# Supplementary note: redesigning a nanobody against a P-II signalling protein

An arginine stands out at this site: a long, positively charged side chain in a loop just past the end of a helix, within reach of both acidic and aromatic partners. It belongs to the nitrogen regulatory protein P-II from the Terrabacteria group, the target here. The binder is a nanobody, a single antibody domain that meets its target mainly through three loops, CDR1 to CDR3.

Target sequence: MKKMTKIEIITRPEKLEALKEALNKIGVTGMTVTQVLGYGLQKGHREVYRGSEYTVNLVPKVKVEIVVCEVPVEKVIDTAKTVCRTGNVGDGKIFVYGIDNAVRIRTGEEGDSAIIDPADFHVLNS

Starting binder sequence: QVQLQESGGGLVQAGGSLRLSCAASGNTSSINEMGWYRQAPGKEREFVAAILSTGITNYADSVKGRFTISRDNAKNTVYLQMNSLKPEDTAVYYCASNFEKYWGQGTQVTVSS

Co-folded model of the target and the binder:
Amino acid sequence: MKKMTKIEIITRPEKLEALKEALNKIGVTGMTVTQVLGYGLQKGHREVYRGSEYTVNLVPKVKVEIVVCEVPVEKVIDTAKTVCRTGNVGDGKIFVYGIDNAVRIRTGEEGDSAIIDPADFHVLNS
Amino acid sequence: QVQLQESGGGLVQAGGSLRLSCAASGNTSSINEMGWYRQAPGKEREFVAAILSTGITNYADSVKGRFTISRDNAKNTVYLQMNSLKPEDTAVYYCASNFEKYWGQGTQVTVSS
């Protein structure tokens, strides 16, 4: 059973399409995308009014989740770092998780067999 | 260890073009990414462009459409083609690799009006 790794990328919504294209280029075919709100160092709007600072607590982000066992994890990380980078606060973060098991609901297949499909490997035309 | 050597800097009039080169030597098989950064006097160093070993590229917004990063794997060399240069592009340009782990010494680009 090959080691399975989940990679979670939280980044700017406008980077999503470029990220999808780049990940497809390196062989990542399955991903889940969620629209989320992030709270971080942006602290929101800085306005001094009667000695108080105001903050904007939440900013729109996207969360992209990928599980890989064949595509090298470092290649996924390098791709995301390159594509999502602007150099400014809010570029996001990448989290890497070990996966104990995966189960394909349709067939009951477990482990790396659940995330690798021989038909998908050959593209359904073969 | 990776060593990086920039070349191709110089003086050019606004609207002109320059091509920077960055030759890598040493443990070049370890290079997963190369990029260009620049620093104008009195300012912080900023990202310009990067290219992965897979060919994926990214650019700072300020240079998109004017600058092109490319590489020649046989020569372990990365290029920055700079077109439509502006006085604001005046800076020392640095090559870096492995996500800013290794740095060149920089090459001066001066754009005159």
């Amino acid at each position: 059973m090959k080691k399975m790794t989940k990679i979670e990328i939280i980044t700017r919504p406008e980077k999503l399409e470029a990220l999808k294209e780049a990940l497809n280029k390196i062989g990542v075919t399955g991903m889940t995308v969620t629209q989320v709100l992030g709270y971080g160092l942006q602290k929101g709007h800085r306005e001094v009014y009667r000695g108080s600072e105001y903050t904007v607590n939440l900013v729109p982000k996207v969360k992209v989740e990928i599980v890989v066992c064949e595509v090298p994890v470092e290649k996924v990380i390098d791709t995301a770092k390159t594509v999502c980078r602007t150099g400014n606060v809010g570029d996001g973060k990448i989290f890497v998780y070990g996966i104990d098991n995966a189960v394909r609901i349709r067939t009951g297949e477990e482990g790396d067999s659940a995330i690798i499909d021989p038909a998908d490997f050959h593209v359904l035309n073969s | 260890q990776v060593q990086l050597q920039e070349s191709g800097g110089g003086l050019v009039q606004a609207g002109g073009s320059l091509r920077l080169s960055c030759a890598a030597s040493g443990n070049t098989s370890s290079i997963n990414e190369m990029g260009w950064y620049r620093q104008a006097p009195g300012k912080e160093r900023e990202f310009v462009a990067a290219i992965l070993s897979t060919g994926i590229t990214n650019y700072a917004d300020s240079v998109k459409g004017r600058f092109t990063i490319s590489r020649d794997n046989a020569k372990n060399t990365v290029y920055l083609q700079m077109n439509s240069l502006k006085p604001e592009d005046t800076a020392v340009y640095y090559c870096a690799s492995n996500f800013e782990k290794y740095w060149g010494q920089g090459t001066q680009v001066t754009v005159s009006s």

Residues are numbered sequentially along each chain, not by an antibody scheme. The structures are modelled and each verdict on binding is inferred from the predicted interface; nothing is measured.

The arginine is Arg85 of the target. In the starting model, the binder's Glu100 (CDR3) forms a salt bridge with it, while Tyr37 and Phe47, both framework residues, lie against it. Along the neighbouring target helix, the binder's Asn32 (CDR1) hydrogen-bonds to Asp78, Leu52 (CDR2) covers Asp78, Thr79 and Thr82, and Phe99 (CDR3) rests on Asp78 and Lys81. Ile56 (CDR2) meets Ala22, and Asn58 (CDR2) hydrogen-bonds to the target backbone at Thr82 and Arg85. Each step below starts from the incumbent, the best design so far.

## 1. Thr54→Asn

Introducing Thr54→Asn into the binder is predicted to lower its affinity for the target sharply, so the incumbent stays. Thr54 lies in CDR2, where it makes only slight contact with the target's Lys25, Ile26 and Lys75. With asparagine there, the model no longer places the binder reliably. Contacts this light do not explain so large a loss.

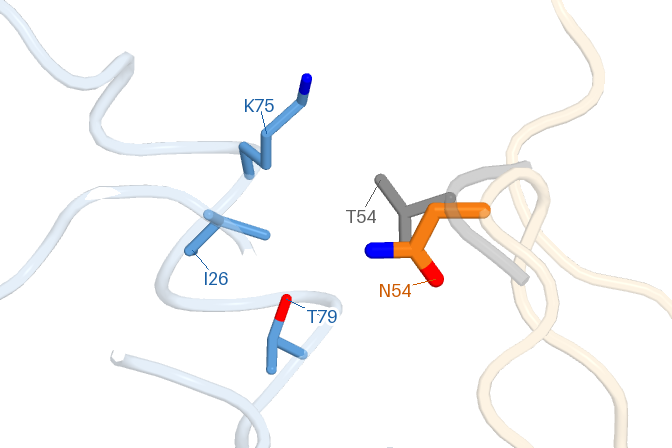
Close-up of Thr54→Asn, with the old side chain gray, the new one orange, and the target's Ile26, Lys75 and Thr79 blue. Here and below, any dashes link polar atoms that lie close in one sampled model; the text goes by what most predictions agree on, which may be fewer bonds.

## 2. Asn98→Asp

Asn98→Asp versus the incumbent: predicted stronger, and it becomes the new incumbent. Position 98 is in CDR3 and has no lasting contact with the target before or after the replacement. The one recorded gain is elsewhere, where the binder's Asn58 now also rests against the target's Val83. The added negative charge may suit a site containing several lysines and an arginine, but no direct contact shows this.

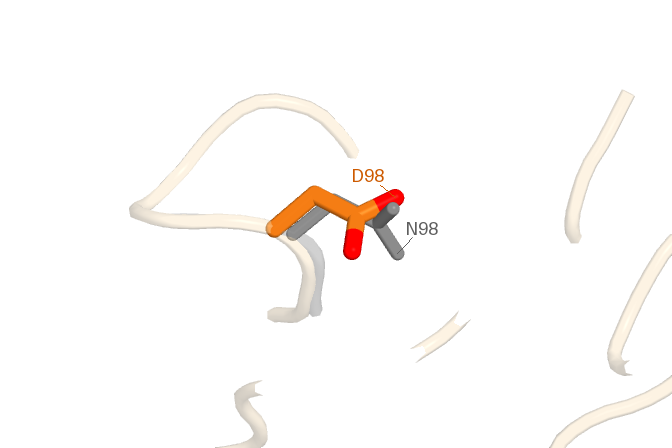
Close-up of Asn98→Asp, with no target residue close enough to be drawn.

## 3. Ile56→His

The binding outlook for Ile56→His is likely negative, and strongly so; the incumbent is kept. Ile56, in CDR2, lies against the target's Ala22 and Lys25. Histidine leaves the model without a dependable placement. A plausible reason is that its polar ring, which can carry a positive charge, is a poor neighbour for Lys25.

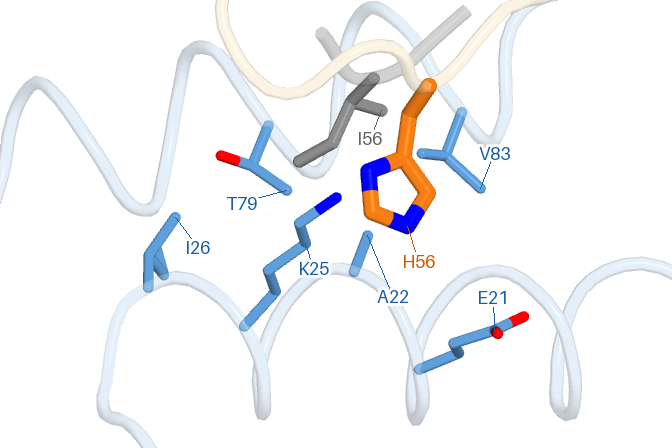
Close-up of Ile56→His, with the target's Glu21, Ala22, Lys25, Ile26, Thr79 and Val83.

## 4. Leu52→Phe

Introducing Leu52→Phe into the binder is expected to lower its affinity for the target by a wide margin, and the incumbent remains. Leu52 sits in CDR2 and covers the target's Thr79 and Thr82. The phenylalanine version has no trustworthy modelled interface. Its larger, aromatic side chain may be too bulky for the space that leucine fills.

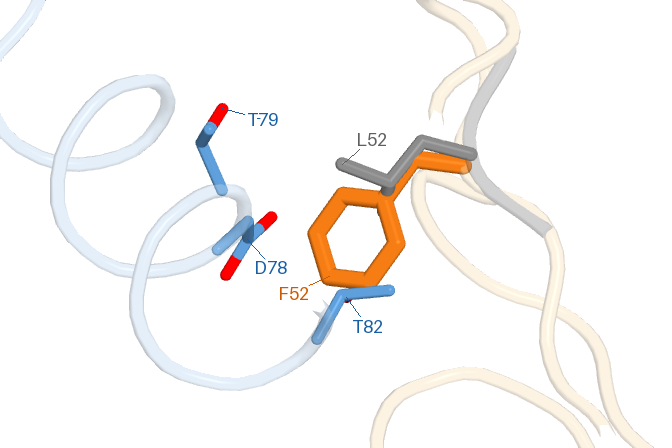
Close-up of Leu52→Phe, laid onto the earlier design's pose, with the target's Asp78, Thr79 and Thr82.

## 5. Asn32→Phe + Leu52→Asp + Gly55→Trp

Asn32→Phe + Leu52→Asp + Gly55→Trp versus the incumbent: predicted far weaker, so nothing is carried forward. In the incumbent, the binder's Asn32 (CDR1) hydrogen-bonds to the target's Asp78, Leu52 (CDR2) covers Thr79 and Thr82, and Gly55 (CDR2) only brushes Lys25. None of the new side chains is placed with confidence. Phenylalanine cannot replace asparagine's side-chain hydrogen bond, and aspartate puts a charge where leucine was greasy. Either change may contribute, but the three cannot be separated.

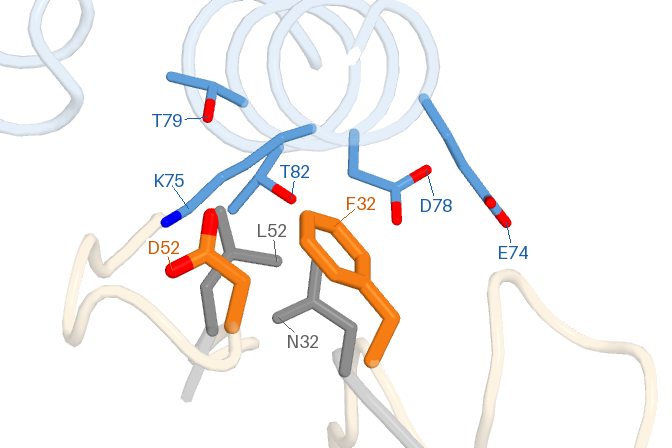
Close-up of Leu52→Asp and Asn32→Phe, laid onto the earlier design's pose, with the target's Glu74, Lys75, Asp78, Thr79 and Thr82.

## 6. Gly55→Tyr + Thr57→Ser + Glu100→Gln

The binding outlook for Gly55→Tyr + Thr57→Ser + Glu100→Gln is likely positive, and all three enter the new incumbent. Tyr55 and Ser57, both in CDR2, make no lasting contact with the target. In CDR3, Gln100 has no charge and gives up the salt bridge that Glu100 made with the target's Arg85, keeping only a light touch. The binder's Glu33 (CDR1) now forms a salt bridge with Arg85 instead, which may offset that loss. Two contacts disappear: Tyr37 against Arg85 and Asn58 against Thr82. The gain belongs to the set, not to any one member.

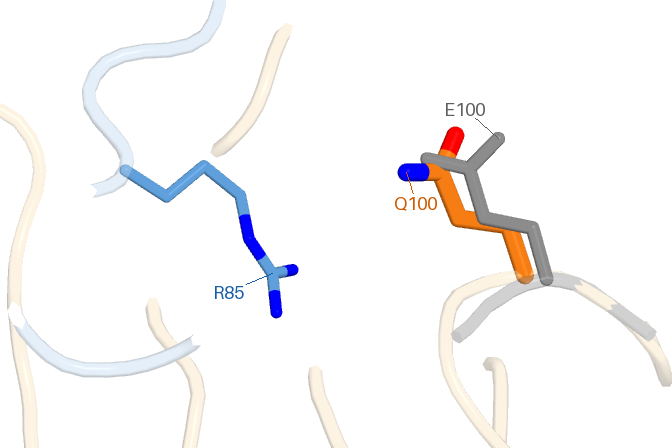
Close-up of Glu100→Gln, with the target's Arg85.

## 7. Glu33→Leu + Ala50→Val + Asn58→Met

Introducing Glu33→Leu + Ala50→Val + Asn58→Met into the binder is predicted to lower its affinity for the target greatly, and the incumbent stands. Before the change, the binder's Glu33 (CDR1) pairs with the target's Arg85, and Ala50 (CDR2) lightly touches Thr82 and Arg85. Asn58 (CDR2) hydrogen-bonds to Lys15 and to the backbone of Thr82, Val83 and Arg85. Afterwards no reliable interface is modelled. Leucine has no charge to offer Arg85, and methionine is a poor substitute for asparagine's hydrogen bonding, so both may matter, though their shares are unknown.

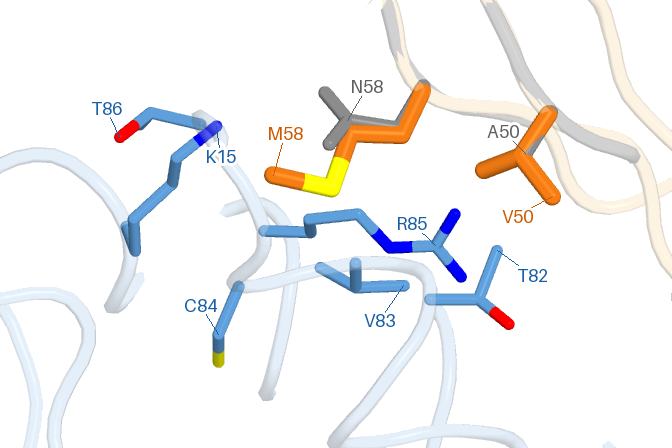
Close-up of Asn58→Met and Ala50→Val, laid onto the earlier design's pose, with the target's Lys15, Thr82, Val83, Cys84, Arg85 and Thr86.

## 8. Leu52→Ile

Leu52→Ile versus the incumbent: predicted weaker, so leucine stays. In CDR2, Leu52 covers the target's Asp78, Thr79 and Thr82; isoleucine keeps Asp78 and Thr82 but loses Thr79. Nearby, the binder's Tyr55 gains contact with Lys25, including a hydrogen bond from its own backbone. The different branching of isoleucine may fit less well, and the new contacts at Lys25 do not appear to compensate.

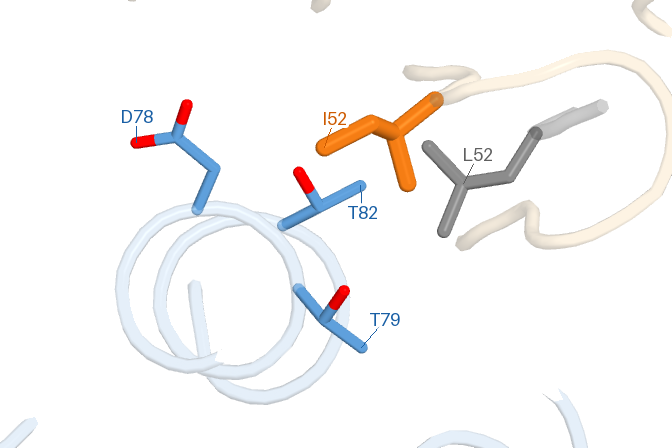
Close-up of Leu52→Ile, with the target's Asp78, Thr79 and Thr82.

## 9. Ala50→Asn + Asn58→Ser

The binding outlook for Ala50→Asn + Asn58→Ser is likely negative, by a large margin, and the incumbent is unchanged. Both positions are in CDR2. Ala50 only grazes the target's Thr82 and Arg85, while Asn58 holds Lys15 and the backbone from Thr82 to Arg85 through hydrogen bonds. The variant has no dependable placement. Serine can still hydrogen-bond, but it is shorter and may not reach the same partners. The larger, polar Asn50 could also be at fault.

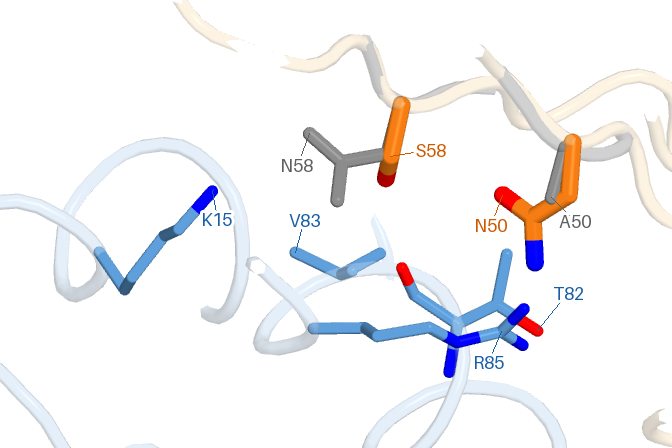
Close-up of Asn58→Ser and Ala50→Asn, laid onto the earlier design's pose, with the target's Lys15, Thr82, Val83 and Arg85.

## 10. Leu52→Thr

Introducing Leu52→Thr into the binder is expected to lower its affinity for the target severely, and the incumbent is retained. Of leucine's three CDR2 contacts, with the target's Asp78, Thr79 and Thr82, only the one with Thr82 survives. Threonine is smaller and more polar, so it probably covers too little of this helix.

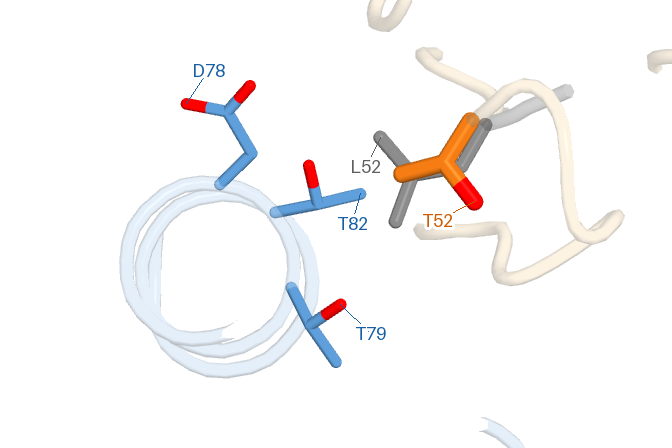
Close-up of Leu52→Thr, with the target's Asp78, Thr79 and Thr82.

## 11. Ile56→Thr

Ile56→Thr versus the incumbent: predicted stronger, and threonine is carried forward. In CDR2, Thr56 still meets the target's Ala22 but no longer Lys25. Elsewhere, the binder's Glu33 loses its salt bridge with Arg85, and Asn58 loses its contact with Val83. The contacts therefore thin out while the prediction improves, and they offer no explanation.

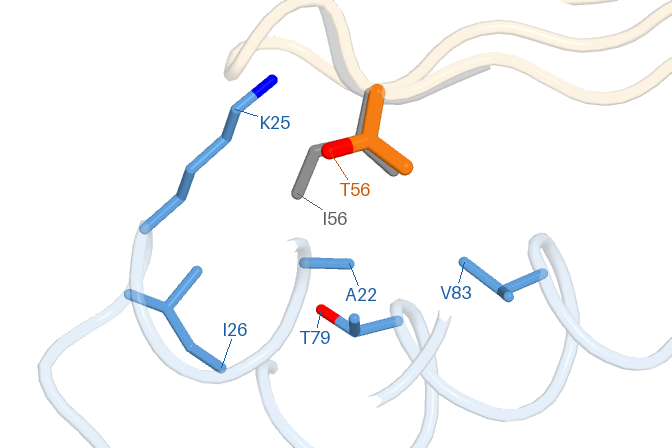
Close-up of Ile56→Thr, with the target's Ala22, Lys25, Ile26, Thr79 and Val83.

## 12. Asn32→Lys

The binding outlook for Asn32→Lys is likely negative, and heavily so; the incumbent keeps asparagine. In CDR1, Asn32 hydrogen-bonds to the target's Asp78, whereas Lys32 forms a salt bridge with Glu74 instead. The binder's Glu33 regains Arg85 and Asn58 regains Val83, but Thr56 loses Ala22. Lysine's charge is well matched to this acidic stretch, so the contacts do not account for the size of the drop.

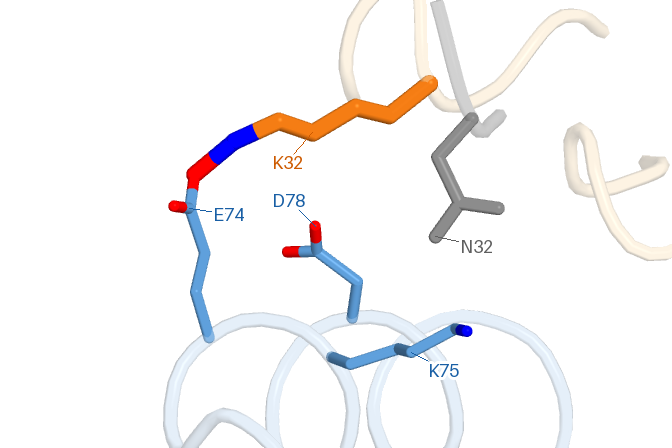
Close-up of Asn32→Lys, with the target's Glu74, Lys75 and Asp78.

## 13. Thr54→Leu + Phe99→Trp

Introducing Thr54→Leu + Phe99→Trp into the binder is predicted to lower its affinity for the target markedly, so neither is adopted. Thr54 (CDR2) lightly touches the target's Lys25 and Ile26, while Phe99 (CDR3) rests on Asp78 and Lys81. Neither new side chain is placed reliably. Tryptophan is aromatic like phenylalanine but larger, and may crowd the site; the pair leaves the cause unresolved.

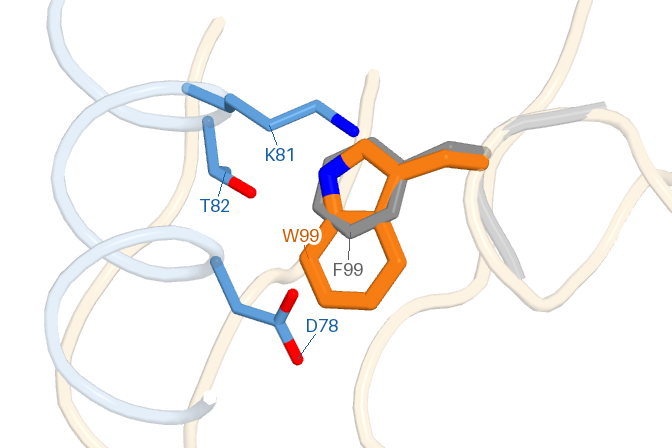
Close-up of Phe99→Trp, laid onto the earlier design's pose, with the target's Asp78, Lys81 and Thr82.

## 14. Asn32→Lys + Thr56→Ile

Asn32→Lys + Thr56→Ile versus the incumbent: predicted stronger, and both become part of the new incumbent. Lys32 (CDR1) now forms salt bridges with both Glu74 and Asp78 of the target. In CDR2, Ile56 lies against Thr79 and Thr82, where Thr56 had met Ala22. The binder's Glu33 pairs with Arg85 again, Phe47 reaches Thr86, and Tyr55 covers Lys25. Lysine alone fares far worse on this same background, so its benefit seems to depend on isoleucine at position 56.

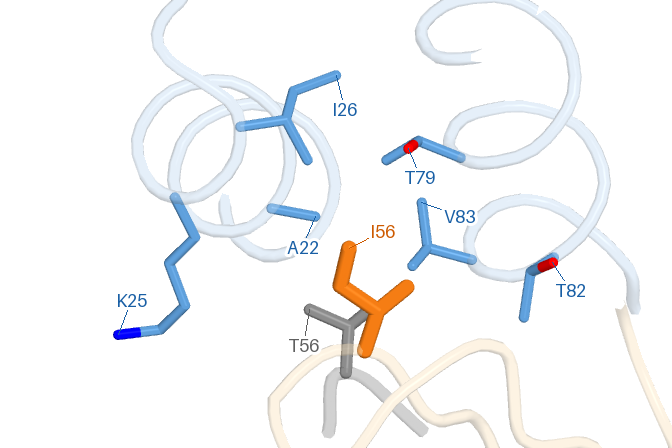
Close-up of Thr56→Ile, with the target's Ala22, Lys25, Ile26, Thr79, Thr82 and Val83.

## 15. Ile51→Leu

The binding outlook for Ile51→Leu is likely negative, again by a wide margin, and the incumbent holds. Residue 51 is in CDR2 but has no lasting contact with the target in either form. Its neighbours change instead: Leu52 loses Thr82, Tyr55 loses Lys25 and Ile56 loses Thr79. The altered side-chain shape may disturb how the loop presents these residues.

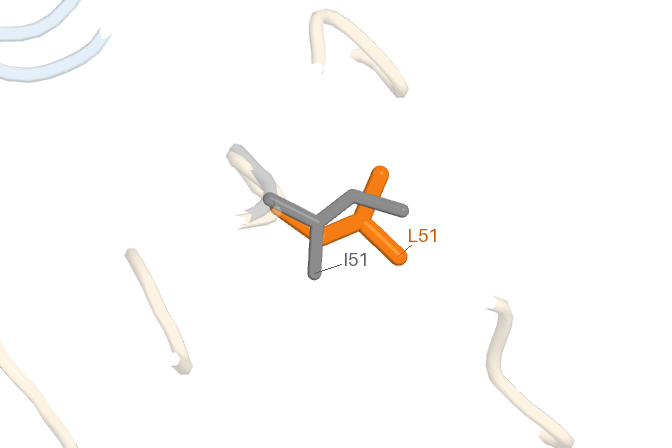
Close-up of Ile51→Leu, with no target residue close enough to be drawn.

## 16. Lys32→Asn + Leu52→Ile + Ile56→Val

Introducing Lys32→Asn + Leu52→Ile + Ile56→Val into the binder is expected to lower its affinity for the target substantially, and the incumbent survives. Lys32 (CDR1) gives up its charge, and with it the means to form salt bridges with the target's Glu74 and Asp78. In CDR2, Leu52 and Ile56 had together covered Asp78, Thr79 and Thr82. The variant has no reliable modelled pose. Leu52→Ile is unfavourable by itself in an earlier background, but the share of each replacement here is unknown.

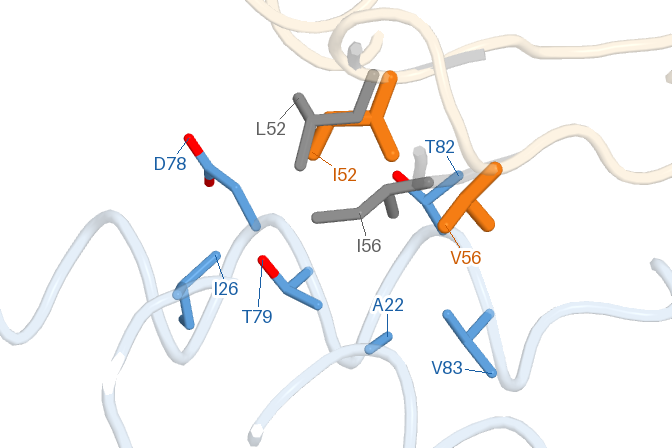
Close-up of Ile56→Val and Leu52→Ile, with the target's Ala22, Ile26, Asp78, Thr79, Thr82 and Val83.

## The final design

The best design overall is the incumbent from step 14. It differs from the start by Asn32→Lys, Gly55→Tyr, Thr57→Ser, Asn98→Asp and Glu100→Gln, with position 56 back to isoleucine. It is predicted to bind far better than the start, through a confidently modelled interface.

Final binder sequence: QVQLQESGGGLVQAGGSLRLSCAASGNTSSIKEMGWYRQAPGKEREFVAAILSTYISNYADSVKGRFTISRDNAKNTVYLQMNSLKPEDTAVYYCASDFQKYWGQGTQVTVSS

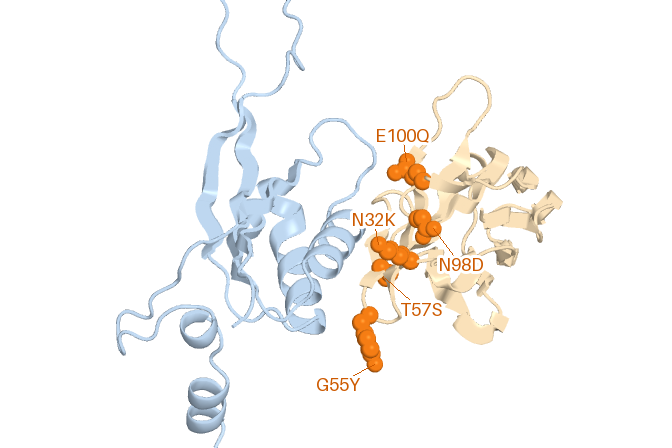
The whole final complex, with the target pale blue, the binder pale orange, and the side chains that differ from the start shown as orange spheres.

## What this target wants from a binder

The predictions favor a greasy CDR2 patch flanked by charges. Position 52 carries much of it: leucine suits the helix at Asp78, Thr79 and Thr82, while phenylalanine, threonine and, less severely, isoleucine each cost affinity on their own. Position 56 depends on context. Threonine helps in one background and isoleucine in another alongside Lys32, but histidine is best avoided.

The acidic pair Glu74 and Asp78 favors lysine at position 32, though only with isoleucine at 56. Arg85 calls for an acidic partner, supplied by Glu33 in the final model, with Tyr37 and Phe47 beside it. Asparagine at 58 appears valuable for its hydrogen bonds to the target backbone, and phenylalanine at 99 for its contact with Asp78 and Lys81, but both were replaced only in combination, so these lessons are tentative.

Residues with little or no contact also deserve care. Ile51→Leu and Thr54→Asn are each predicted to be very costly, whereas Asn98→Asp helps.